User: The target is a YdhG-like domain-containing protein from Archangiaceae.

Target sequence: MAARKTQAKKASAKKAPAKKTKASAPKKSGPEEVAEYLKQLEHPLKAEIEAVRELILGANRKIAERVKWNAPSFYYQQDLAAFHLRPRDCVHVVFVFPQGTMPADRFGFLEGDYKDRRMARFRSMAEIQEHKAGLVKLVNHWVRAIDQLSAA

Starting minibinder: MKLVREYISPELKIYIYKDDENTLYVKLENEDGETVEFSIKVKPNVTEEELDMFIMDIARDGQAKKIFESGDLEKALDEVFGEFYKHIKQ

This is the structural model for those sequences.
Amino acid sequence: MAARKTQAKKASAKKAPAKKTKASAPKKSGPEEVAEYLKQLEHPLKAEIEAVRELILGANRKIAERVKWNAPSFYYQQDLAAFHLRPRDCVHVVFVFPQGTMPADRFGFLEGDYKDRRMARFRSMAEIQEHKAGLVKLVNHWVRAIDQLSAA
Amino acid sequence: MKLVREYISPELKIYIYKDDENTLYVKLENEDGETVEFSIKVKPNVTEEELDMFIMDIARDGQAKKIFESGDLEKALDEVFGEFYKHIKQ
């Protein structure tokens, strides 16, 4: 691996102890961002994407949503999951697990061999309904793990 | 060398180029205009999904900040995507 940094050539332009406006302009809420994103989304499985979104949000009230990675995503203190919308033939969801929180259980649908993430791929509304209970269990397991990290 | 991916957000810009010898060249730019550039040797046939997952690692909460603020860039890069890096490294 070869790497180098370059500094911004105008970083010192911000050094004046003037009243600087912080970048705190009003922003859309996470749900507003996601709703607008979904309104414009063209995907063959859009209804299925929306169903999975509702299941994740409904699984635990601590879960919030936002647009991140150019897709609807879900978080609580840390990133939980995001849709990966490049595949057109499935609802592809990437679940993220901070170090030490990867479950041994696959909940009936988790795939992959990454150390810190797992994939879900749903191809139909029927498949989503089949895995509904597992998805709810996964989200609640994840939230519990995050709460345990916060308490340490 | 060909641009193969970009990710643009208000907080972070990521550009990934690939050459004919399976080297990725990555350029990061933060909201202050600071830049970091690095290269990694990757396996033949890095997939579209793997590139998207690589971007996801860089753009996770706090990861880019670790890279920009580090005094030891190679160590920071290993920390940020060390496990995912194993999936794409040659």

All structures and binding effects here are a model's predictions, presumably reasonable but not measured.

The first candidate combines R5Q, S39G and F84L. Binder Arg5 lies near the target's like-charged Arg86, Ser39 pairs backbones with its Ala2, and Phe84 rests on its Tyr114. Do these changes make the binder less effective?

Model: No, it is predicted to be equally effective, so the starting design stays. Gln5 hydrogen-bonds to target Arg86 and Leu84 touches Tyr114 and Arg117, but Gly39 loses the backbone pairing. Gains and losses may cancel.

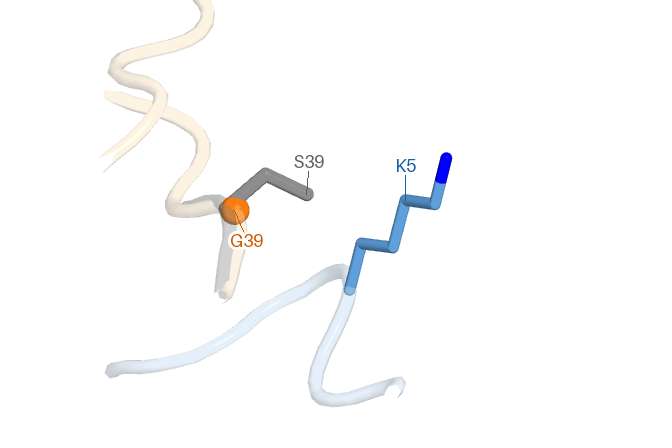
S39G near target Lys5, with the old binder overlaid on the new pose (old side chain gray, new orange, target blue). Throughout, dashed lines are the polar contacts of just the one model drawn; only those that persist from model to model count as bonds in the text.

User: In the first helix, Asp52 bonds to target His84 and Arg86, Met53 lies against His84, Val94, Arg117 and Met119, and Asp57 pairs with Arg117. Is the binder improved by D52W, M53W and D57Q?

Model: It appears not; predicted binding worsens greatly, and no reliable pose emerges. Removing salt bridges while adding bulky rings probably spoils the fit, though no single change can be blamed.

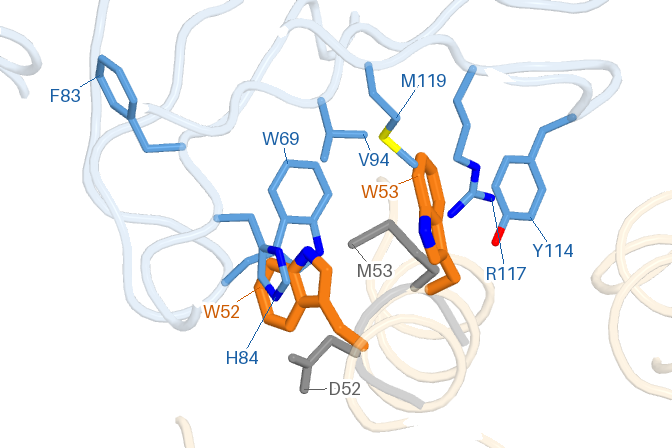
M53W and D52W overlaid on the earlier pose, near target Trp69, His84, Val94 and Arg117.

User: Glu83, in the last helix, touches target Lys115. If E83D were built, would it beat the running best?

Model: Most likely, yes, and it becomes the running best. Asp83 also contacts target Tyr114 and hydrogen-bonds to the Lys115 backbone, which the shorter acid may reach more comfortably.

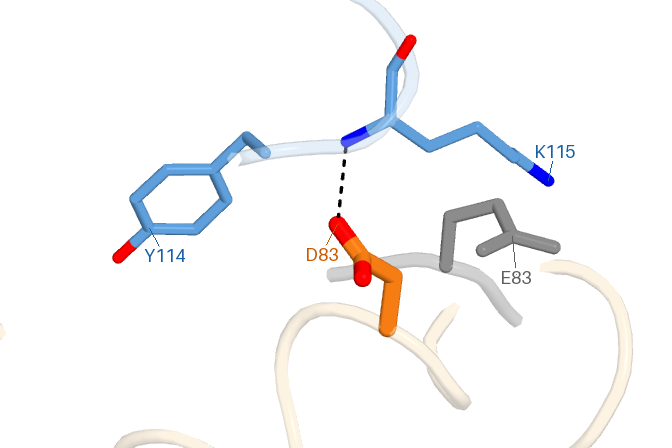
E83D beside target Tyr114 and Lys115.

User: Nearby, His87 leans on target Tyr114. Tell me whether H87V affects binding.

Model: It doesn't appear to in the predictions, so His87 stays. Valine only grazes Tyr114, but the pose shifts and binder Asp61 gains a salt bridge to target Arg66, perhaps compensating.

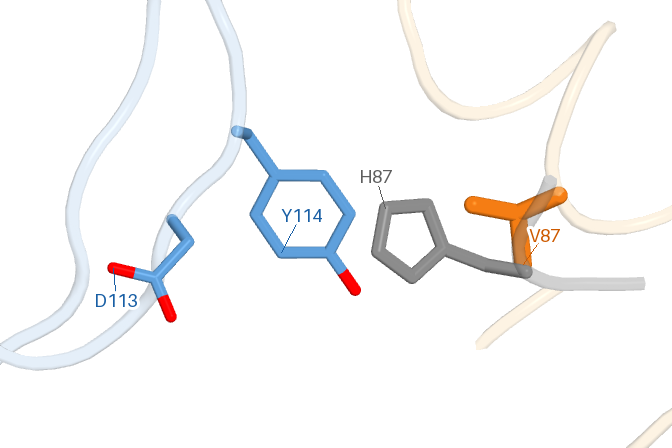
H87V beside target Asp113 and Tyr114.

User: Glu37, on the fourth strand, has no steady target contact in the running best. Is binding preserved, improved or reduced following E37D?

Model: Preserved, the model suggests, and the change is dropped. Asp37 pairs backbones with target Arg4, an interaction that needs no particular side chain.

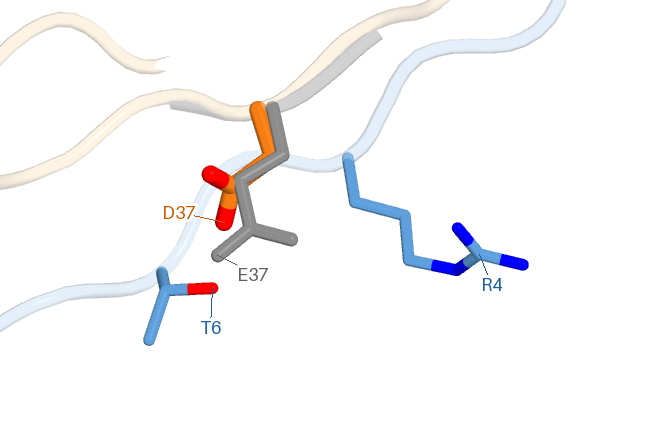
E37D beside target Arg4 and Thr6.

User: On the same strand, Glu34 just brushes target Lys10. Is it true that E34S would leave binding unaffected?

Model: Yes, essentially unaffected in the prediction, so Glu34 stays. Serine finds no lasting contact, and there was probably little to lose.

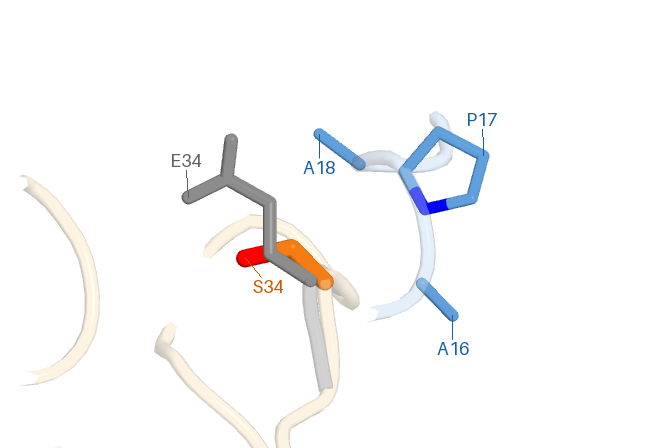
E34S near target Ala16, Pro17 and Ala18, with the old binder overlaid on the new pose.

User: Thr35 grazes target Ala8, and Tyr85, in the last helix, rests on target Met1. Do T35E and Y85V make the binder less effective?

Model: No, the candidate is predicted to be equally effective and is set aside. Glu35 pairs backbones with target Thr6. Val85 nearly loses Met1, but binder Phe38 now contacts it, possibly making up the difference.

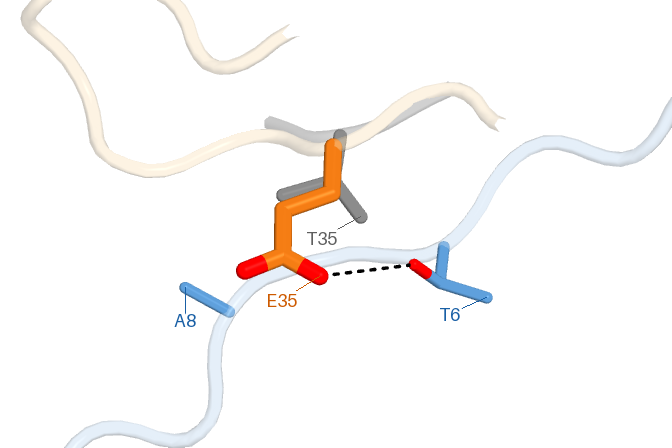
T35E beside target Thr6 and Ala8.

User: Ser39 currently has no stable contact, and Ile55, in the first helix, skims target Trp69. Is the binder improved by S39V with I55L?

Model: It appears not; predicted binding is unchanged, and neither is kept. Val39 pairs backbones with target Ala2, while Leu55 makes no steady contact. Neither side chain seems central.

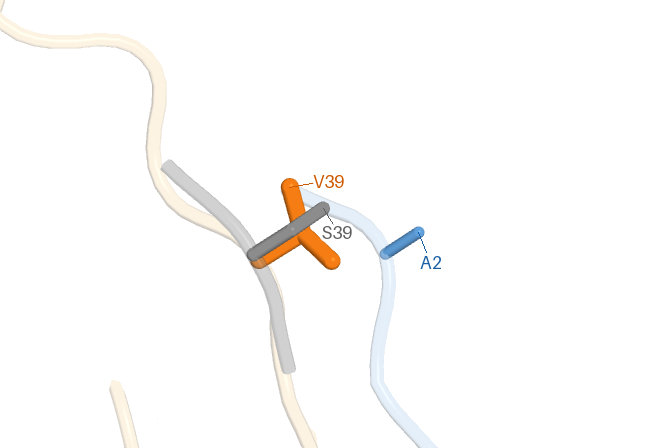
S39V beside target Ala2.

User: Met56 sits against target Trp69 and Val94. Loop residue Asp61 pairs with target Lys68 and bonds to the backbone of like-charged Asp79. Would M56E with D61N beat the running best?

Model: Probably not; it is predicted to fall far short, with no dependable pose. A charge on that hydrophobic patch is likely costly, but losing the Lys68 salt bridge could also contribute.

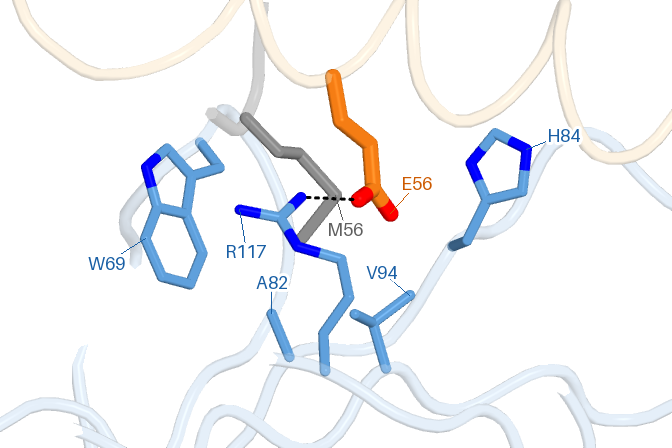
M56E among target Trp69, Ala82, His84, Val94 and Arg117.

User: Glu49, in the first helix, touches target His84. Tell me whether E49T affects binding.

Model: It doesn't appear to in the model, so Glu49 stays. Threonine touches His84 too, suggesting this contact needs no charge.

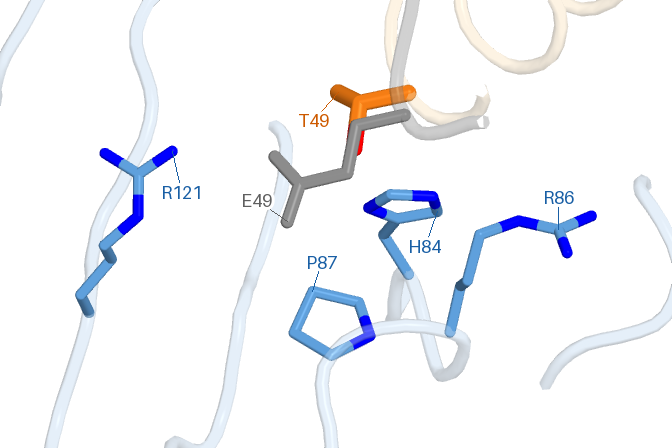
E49T near target His84, Arg86 and Arg121.

User: Tyr85 rests on target Met1, and His87 on target Tyr114. Is binding preserved, improved or reduced following Y85F and H87R?

Model: Improved, by prediction, giving a new running best. Phe85 keeps Met1, while Arg87 keeps Tyr114 and adds a salt bridge to target Asp113. That bridge is a plausible cause, although the changes come together. Binder Asp83 loses its bond to the Lys115 backbone.

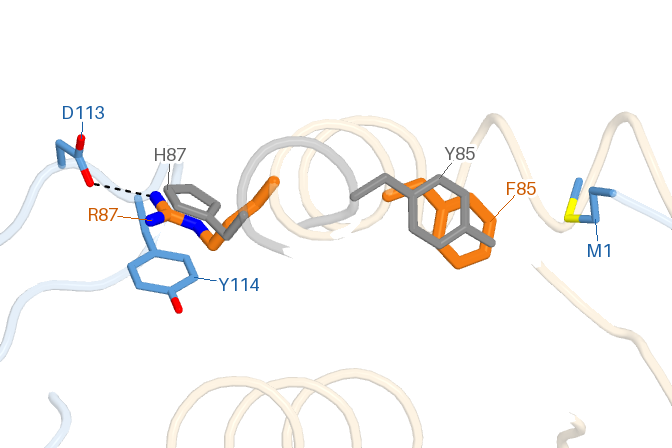
H87R and Y85F with target Met1, Asp113 and Tyr114.

User: Arg87 now engages both target Asp113 and Tyr114. Is it true that R87F would leave binding unaffected?

Model: No, predicted binding would drop, so Arg87 stays. Phenylalanine still contacts Tyr114 but cannot pair with Asp113, which suggests the positive charge matters.

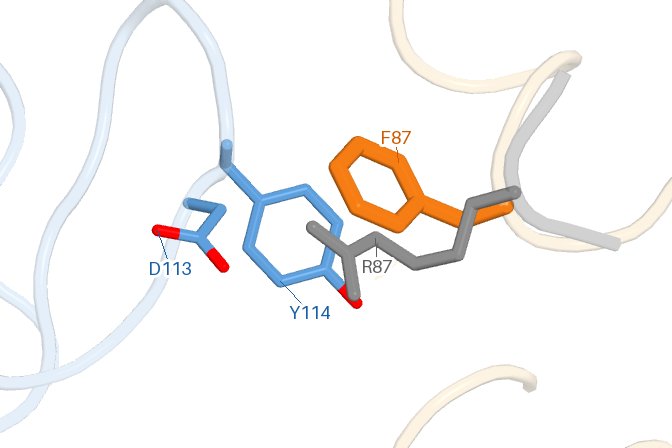
R87F beside target Asp113 and Tyr114.

User: Met53 nestles against target His84, Val94 and Tyr114, with a backbone hydrogen bond to Arg117. Does M53E make the binder less effective?

Model: Yes, far less effective in the prediction, with no trustworthy pose. This lone change implicates position 53 directly: a carboxylate probably cannot afford to shed its water in a site suited to methionine.

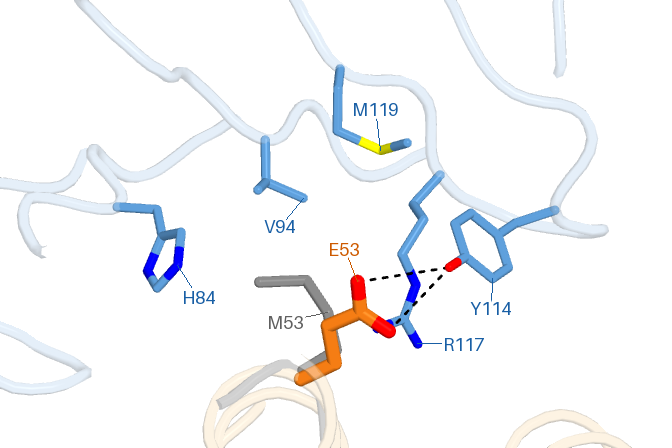
M53E among target His84, Val94, Tyr114, Arg117 and Met119.

User: Loop residue Arg60 touches target Val96 and pairs with Asp116, but lies close to the positive Arg117. Is the binder improved by R60M?

Model: It appears so in the model, and this becomes the running best. Met60 lies against Val96 and Arg117, and binder Met56 now touches Arg117 too. Nonpolar contact and relief from repulsion seem to outweigh the lost salt bridge.

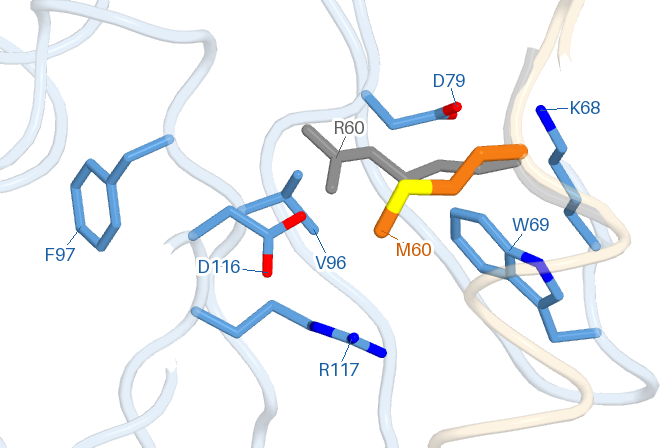
R60M near target Val96, Asp116 and Arg117.

User: Glu37 now has backbone pairing and a salt bridge with target Arg4. Loop residue Leu73 covers target Ala3, Arg4 and Lys5, and Asp83 pairs with Lys115. Would E37S, L73D and D83E together beat the running best?

Model: Most likely, yes, so all are carried forward. Ser37 keeps only the backbone pairing, Asp73 scarcely reaches target Ala3, and the restored Glu83 touches Lys115 without a salt bridge. These thinner contacts don't explain the predicted gain.

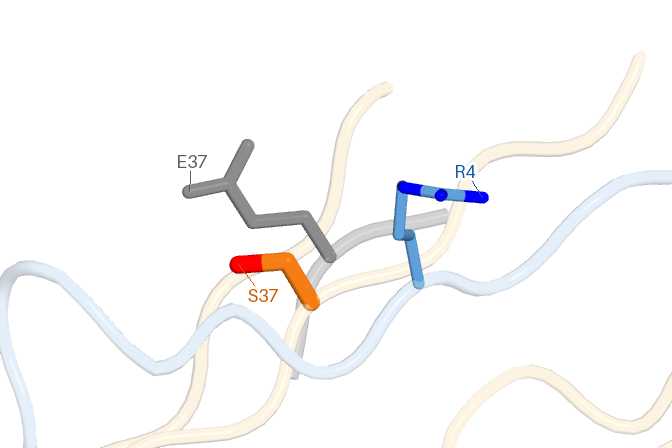
E37S beside target Arg4.

User: Met56 contacts target Trp69, Val94 and Arg117. Loop residue Asp72 pairs backbones with target Ala3 and touches Arg4, while Leu77, in the third helix, also touches Ala3. Tell me whether M56A, D72E and L77V affect binding.

Model: They seem to: predicted binding weakens sharply, and the pose shifts. Ala56 keeps Trp69 but loses Val94 and Arg117, Glu72 loses the backbone pairing, and Val77 has no steady contact. The reduced hydrophobic packing is a likely cause, though it isn't isolated.

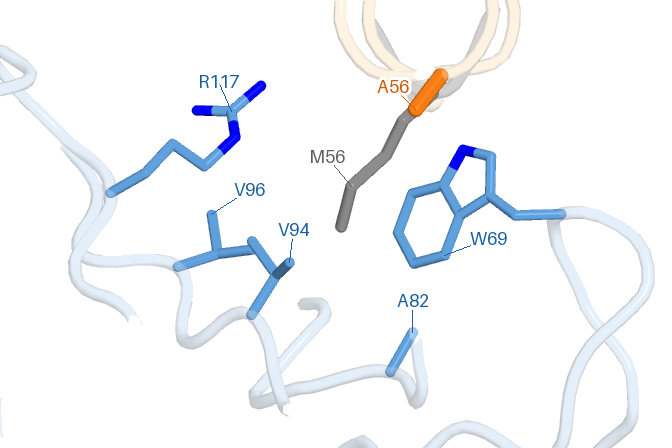
M56A near target Trp69, Val94, Val96 and Arg117.

User: Which design is best overall, and what does this target want?

Model: The best carries E37S, R60M, L73D, Y85F and H87R, and is predicted to bind far better than the start.

Final sequence: MKLVREYISPELKIYIYKDDENTLYVKLENEDGETVSFSIKVKPNVTEEELDMFIMDIAMDGQAKKIFESGDDEKALDEVFGEFFKRIKQ

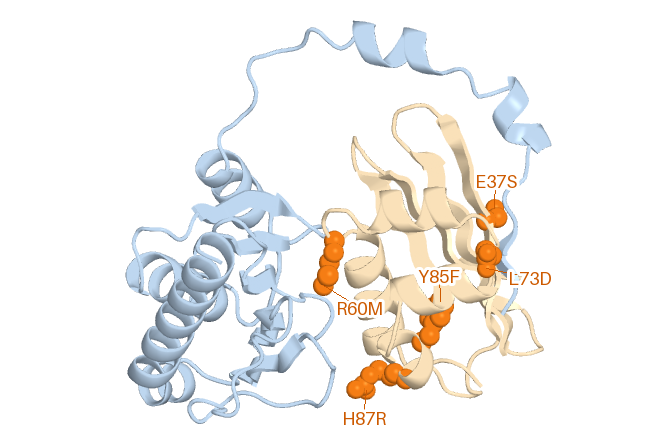
The final complex, with the target pale blue, the binder pale orange and side chains differing from the start as orange spheres.

The predictions favor long, nonpolar side chains at binder positions 53, 56 and 60, with methionines covering target Trp69, His84, Val94, Val96 and Arg117. Around them, binder Asp52, Asp57 and Asp61 pair with target Arg86, Arg117 and Lys68, though their individual worth is untested. Position 87 favors arginine, which reaches both target Asp113 and Tyr114. Binder residues 37, 39 and 72 hold the target's N-terminus largely through backbone bonds, and the fourth strand tolerates varied side chains.

The predictions argue against an acid at 53, phenylalanine at 87, and arginine at 60 beside target Arg117. Less certainly, since these come in combinations, they disfavor tryptophans at 52 and 53 and a charged or small residue at 56.